Researcher: A phenylalanine juts from a strand of the target, a helix-turn-helix transcriptional regulator from Pseudomonadota, with a proline on a nearby loop. The binder is a nanobody, and both chains are numbered sequentially.

Target: MHRLINLLTGPWTTYILWLIRSQGPQRFGQLRKHMPKISAKVLTERLRMLEEEKIIDRFQEETIPPKVTYSLTKRGKELDKILDEINKIAKKWYRG

Starting nanobody: EVQLVESGGGLVQAGGSLRLSCVASGITLSKHLTAWYRQPPGNERDWVATIHKDNDYDADSVKGRFTVSRDNAKNTLYLQMNSLEPEDTATYYCWDGNKDIWGQGTLVTVSS

The predicted pose of the binder on its target:
Amino acid sequence: MHRLINLLTGPWTTYILWLIRSQGPQRFGQLRKHMPKISAKVLTERLRMLEEEKIIDRFQEETIPPKVTYSLTKRGKELDKILDEINKIAKKWYRG
Amino acid sequence: EVQLVESGGGLVQAGGSLRLSCVASGITLSKHLTAWYRQPPGNERDWVATIHKDNDYDADSVKGRFTVSRDNAKNTLYLQMNSLEPEDTATYYCWDGNKDIWGQGTLVTVSS
Repeated sequence: MHRLINLLTGPWTTYILWLIRSQGPQRFGQLRKHMPKISAKVLTERLRMLEEEKIIDRFQEETIPPKVTYSLTKRGKELDKILDEINKIAKKWYRG
Repeated sequence: EVQLVESGGGLVQAGGSLRLSCVASGITLSKHLTAWYRQPPGNERDWVATIHKDNDYDADSVKGRFTVSRDNAKNTLYLQMNSLEPEDTATYYCWDGNKDIWGQGTLVTVSS
């Protein structure tokens, strides 16, 4: 089992990537709004893994309270065709 | 005070081109996560394109037609829009992600 496959097959992970890719930079709360059943712990863990793999960047404001935004990296952008084909098949199979 | 001011919107025929500008004051755009968004009439605001340092990416709906860029000397973010279609009609907004600041928007109308 290759490292990338293990990463992408984790719960919510590929959907998180698709949201950031399709919706642009996302805050933690914006991601939760799209995924109301995800726990904060799971979302935090998935975002940390994606950041450690350099697939997303994490941007923190120097404000009170600090706000954090996640954006796709150049490496993360290399997954474009994979995410596109998944979305295309999902639309064909489930009619949107 | 931080301000973002968009300009360059207007009426353009389908297939045409337009370049939007966003001049920033109170921040240094080259060090920030910045983006263009648009709000079509009667719809929610949609993401268009993002740039941070030298990394940029754009939404599927504009892929290959729009180019985001930045002129650091002028502290200005640009959106070059080519092959415009009526569905591109919207108010276009500049956004700074580090400060969560929006411009006032510039209207682009694409006629068929």

Modeller: Those are the target's F59 and P25, both touched by the binder's L33. Every structure and binding effect here is computed, and none is measured.

Researcher: What does D56E do in the binder's CDR2?

Modeller: Predicted affinity is about the same, so D56 stays. Either residue hydrogen-bonds to the target's K77 through its backbone, and the charge is preserved.

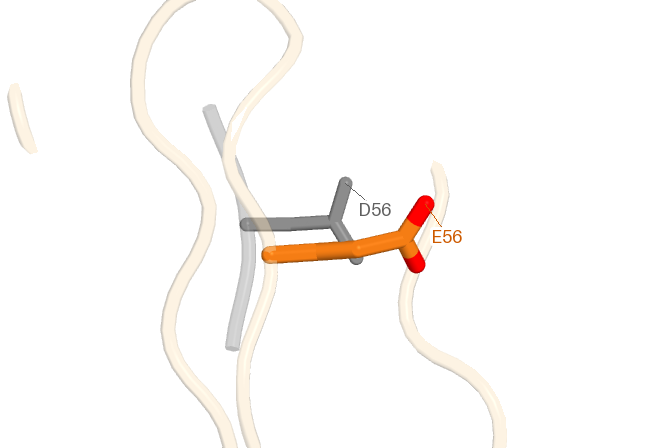
D56E, with no target residue near enough to draw; close-ups show old side chains gray, new ones orange and target residues blue. In every panel, a dashed line is a polar contact in that particular model; only those that persist from model to model count as bonds in the text.

Researcher: And N55D/N98L, in CDR2 and CDR3?

Modeller: This mutant comes out ahead in the prediction and becomes the working design. N98 only grazed the target's E61, whereas L98 rests against its F59 and E62, bonding backbone to backbone with E62. Position 55 moves its hydrogen bond from the target's L72 backbone to that of K74, despite nearing the like-charged target D57. Covering F59 plausibly helps, but the changes' shares are unknown.

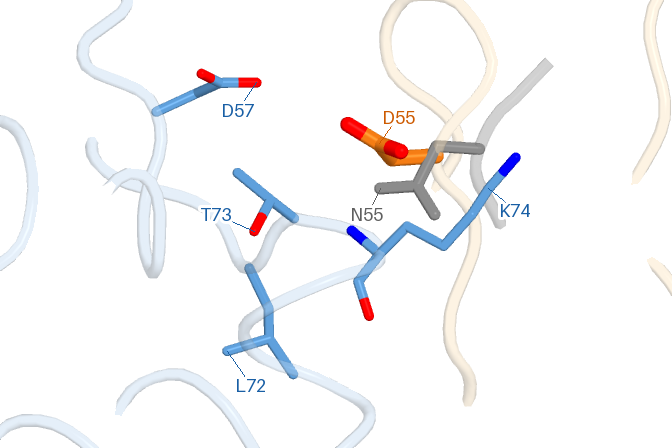
N55D with target D57, L72, T73 and K74.

Researcher: What about L98I?

Modeller: It is less likely to bind, by the model, so leucine stays. Isoleucine still touches the target's F59 but loses the backbone bond to E62. Branching close to the main chain may disturb that pairing.

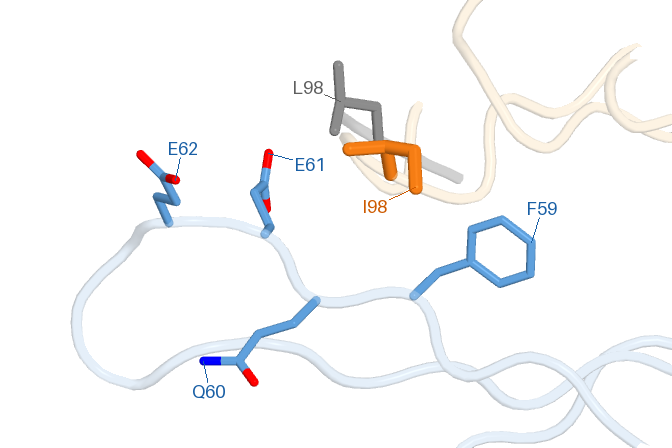
L98I with target F59, Q60, E61 and E62.

Researcher: How does T50M/G97D fare?

Modeller: It falls far behind in the prediction and is dropped. No reliable binding arrangement emerges. T50 sat against the target's P25, and G97 skimmed F59 and E61. Crowding or an acid near E61 could be responsible.

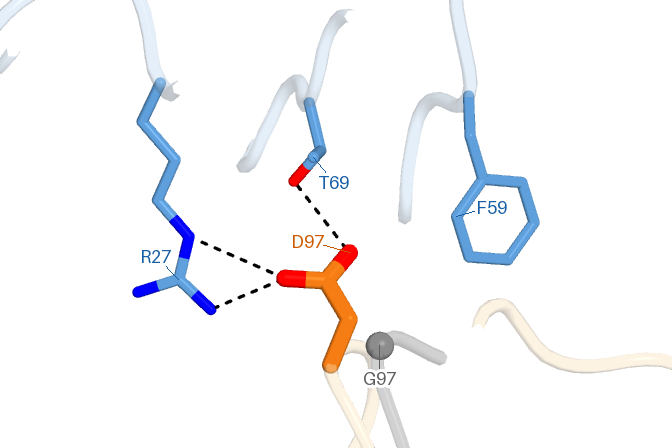
G97D with target R27, F59 and T69.

Researcher: And L98F?

Modeller: Predicted affinity hardly moves, and L98 remains. Phenylalanine keeps the packing on the target's F59 and E62 and the backbone bond, suggesting room for a ring.

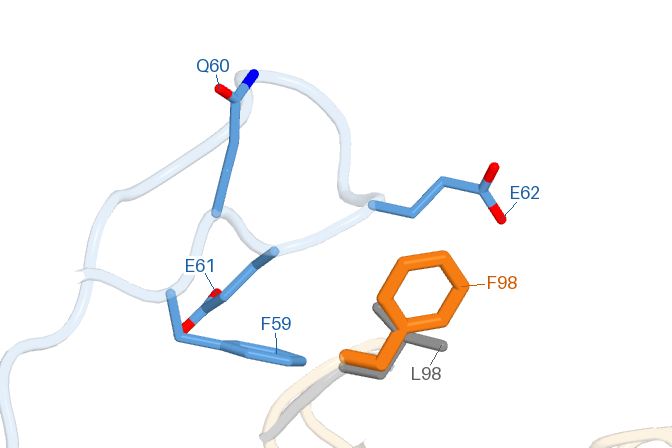
L98F with target F59, Q60, E61 and E62.

Researcher: What happens with Y57D in CDR2?

Modeller: Predicted affinity is far lower, so tyrosine stays. Y57 hydrogen-bonds to the target's I20 and L72 backbones and nestles among R21, G24, S71 and K77. Aspartate makes no lasting contact, probably being too short to fill that space, and the binder's D55 loses its bond to K74.

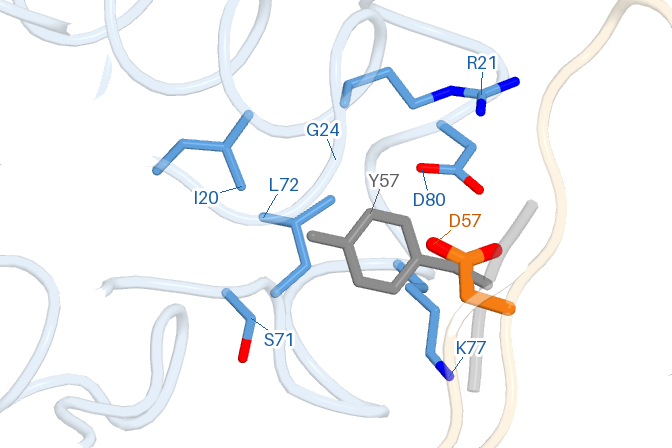
Y57D with target I20, R21, G24, S71, L72, K77 and D80.

Researcher: And L33Y/L98Y, in CDR1 and CDR3?

Modeller: The mutant is much less likely to bind, by the model, and is discarded, its placement being uncertain. Both leucines lay against the target's F59, with L33 also meeting P25 and T69. Since 98 accepts phenylalanine, I suspect crowding at 33, though the hydroxyl at 98 could also matter.

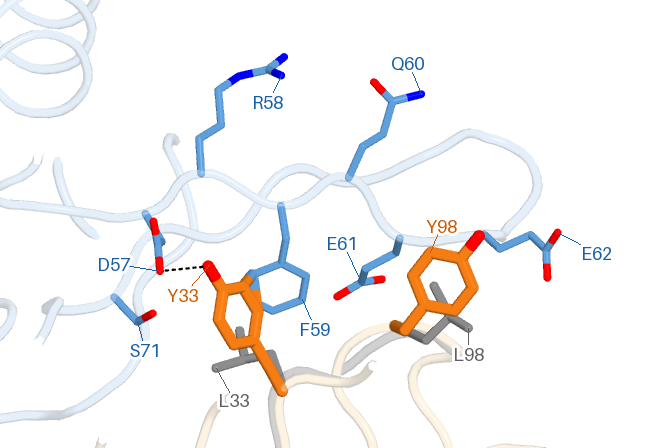
L33Y/L98Y with target residues including F59, E61, E62 and S71.

Researcher: What does D100R do in CDR3?

Modeller: Predicted affinity is higher, and R100 joins the working design. D100 formed a salt bridge with the target's R27 but sat near its acidic E61. Arginine bridges to E61 instead, hydrogen-bonds to T69 and lies along T63 and R27. That reach apparently outweighs the like charge of R27.

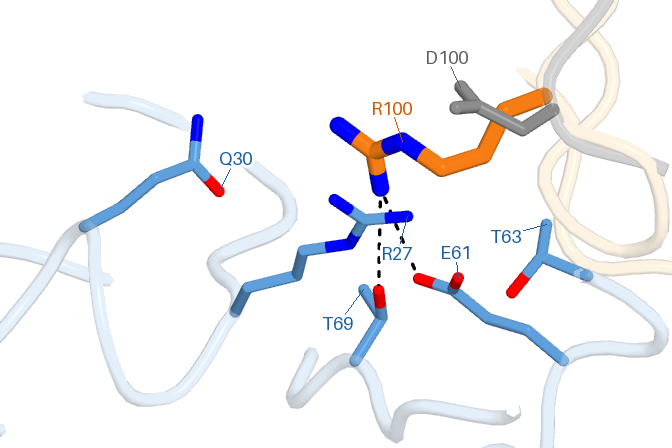
D100R with target R27, Q30, E61, T63 and T69.

Researcher: How about D55E/G97Q?

Modeller: It comes out far behind in the prediction, with no dependable fit, and neither change is kept. D55 lay against the target's T73 and K74, and G97 beside F59. Longer side chains may not fit, but either could be at fault.

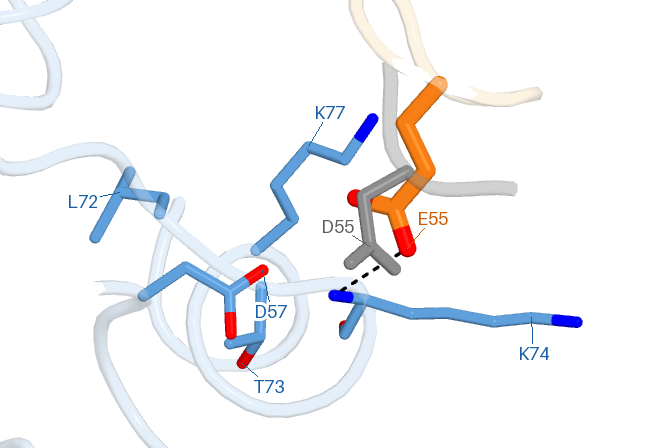
D55E with target D57, L72, T73, K74 and K77.

Researcher: And D56Y?

Modeller: By the model, binding is far less likely, so D56 stays. The nanobody no longer settles convincingly on the target. D56's backbone bond to the target's K77 doesn't explain this, though glutamate's tolerance hints that negative charge matters near that lysine.

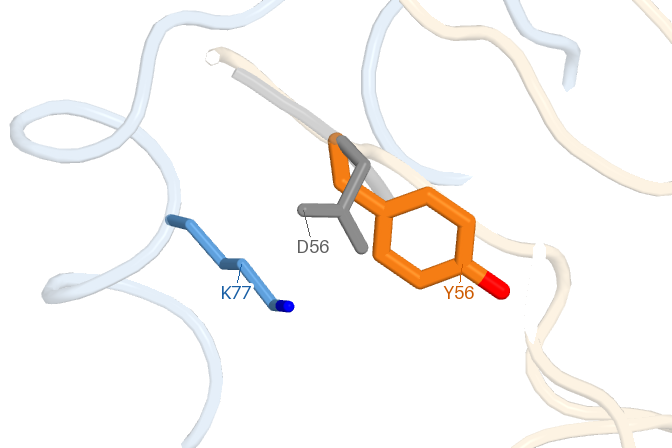
D56Y laid onto the earlier design's pose, with target K77.

Researcher: What of L33D/R100K?

Modeller: Predicted affinity drops steeply, leaving no trustworthy complex, and the pair is set aside. Aspartate would put charge where L33 covered the target's P25 and F59, and lysine may not span E61 and T69 as arginine did. The effects can't be separated.

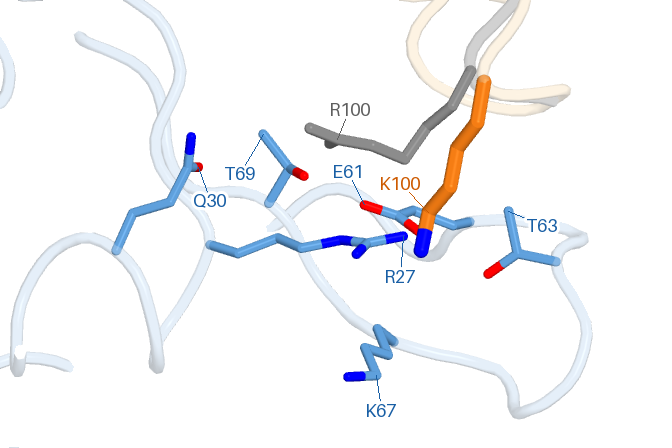
R100K laid onto the earlier design's pose, with target residues including R27, E61, T63 and T69.

Researcher: And W95F in CDR3?

Modeller: It comes out about level in the prediction, so W95 remains. The smaller ring loses steady contact with the target's P25, and R100's bond to T69 goes. A new salt bridge from the binder's K53 to the target's D57 may compensate.

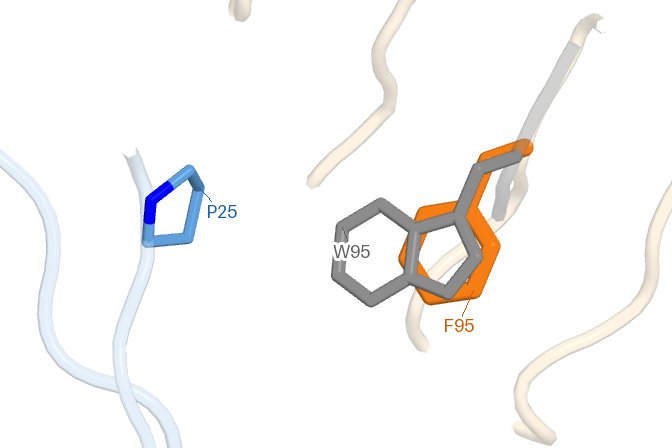
W95F with target P25.

Researcher: What about H32L in CDR1?

Modeller: It is about as likely to bind, by the model, and H32 stays. Leucine presses on the target's F59, which histidine only brushed, but the binder's K99 loses hold of the target's E62. Gains and losses may cancel.

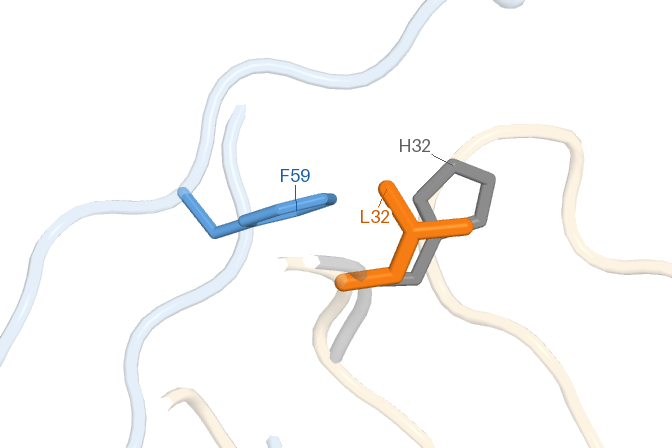
H32L with target F59.

Researcher: And G97A?

Modeller: That comes out ahead in the prediction and enters the working design. Alanine's methyl meets the target's F59, which glycine scarcely reached, and the binder's H32 closes onto the ring too. The snugger cover seems to outweigh losing K99's salt bridge to the target's E62.

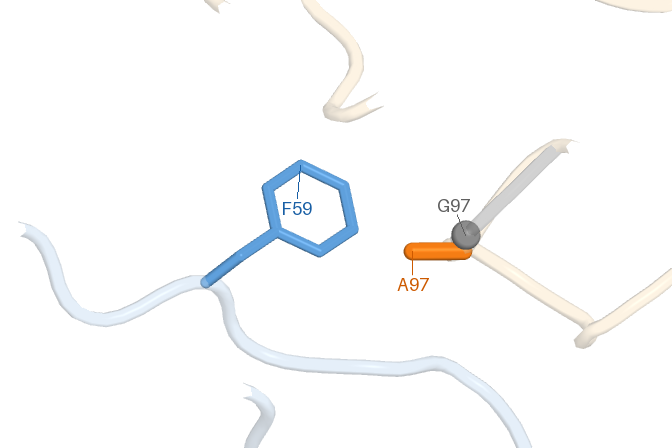
G97A with target F59.

Researcher: How does D56Y/Y57L fare?

Modeller: Its predicted affinity is much lower, so neither change carries forward. By now D56 also forms a salt bridge with the target's K77, whereas Y56 merely grazes K74. L57 touches the target's L72 through K74 and K77, but lacks tyrosine's hydrogen bonds to the I20 and L72 backbones. Both losses probably count, although D56Y alone was already very costly.

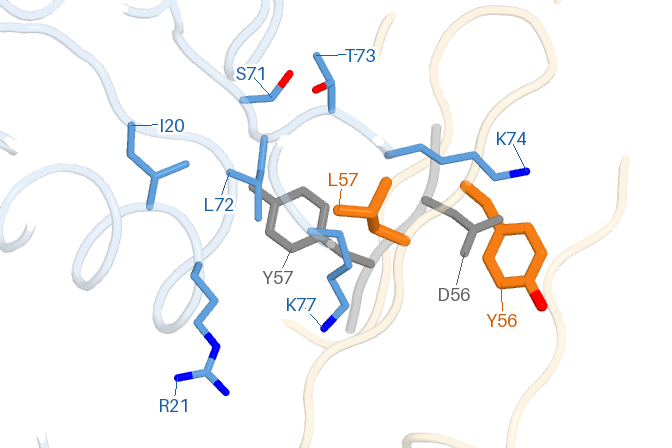
D56Y/Y57L with target residues including I20, R21, L72, K74 and K77.

Researcher: And R100D?

Modeller: It lands behind in the prediction, and arginine stays. Aspartate regains the salt bridge to the target's R27 but gives up E61, T63 and T69, consistent with the opposite swap earlier.

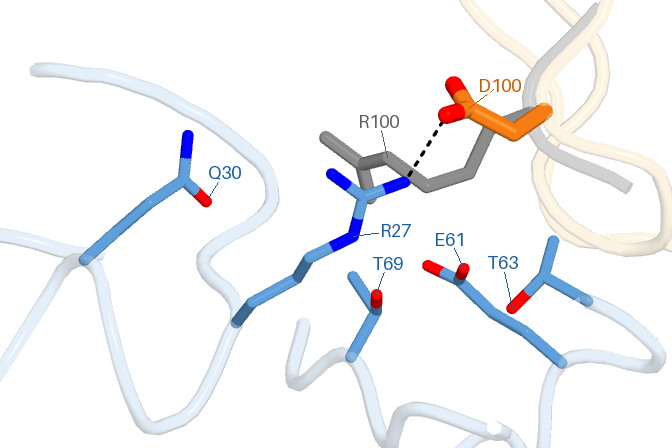
R100D with target R27, Q30, E61, T63 and T69.

Researcher: Which design is best overall?

Modeller: The one carrying N55D/G97A/N98L/D100R. Its predicted affinity is far higher than the start's, and its interface is modelled with confidence.

Final nanobody: EVQLVESGGGLVQAGGSLRLSCVASGITLSKHLTAWYRQPPGNERDWVATIHKDDDYDADSVKGRFTVSRDNAKNTLYLQMNSLEPEDTATYYCWDALKRIWGQGTLVTVSS

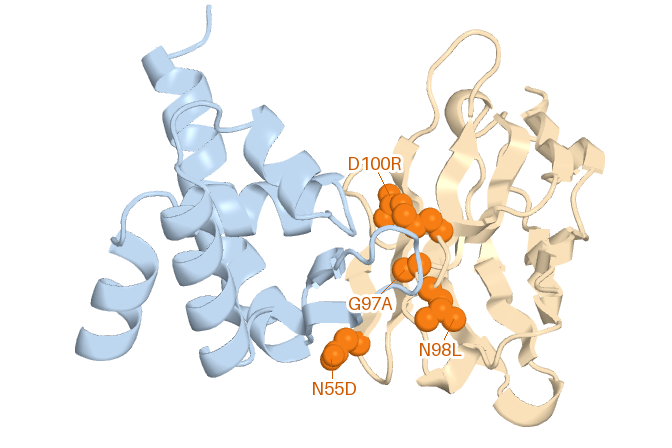
The final complex, with the target pale blue, the binder pale orange and side chains that differ from the start as orange spheres.

Researcher: What does this target want from a binder?

Modeller: The predictions favor close nonpolar cover of its F59: alanine at binder position 97, and leucine or phenylalanine at 98, paired with the target's E62 backbone. The binder's L33, W47 and T50 surround the target's P25, though none was changed alone.

They also favor tyrosine at binder 57, reaching the target's I20 and L72 backbones, an acid at 56 near its K77, and arginine at 100, spanning its E61 and T69. D55 is retained, but its own benefit is unresolved.

They disfavor isoleucine at 98, tyrosine at 56, and aspartate at 57 or 100. Larger or charged residues at 33, 50 and 97 also warrant caution, although that evidence comes only from paired changes.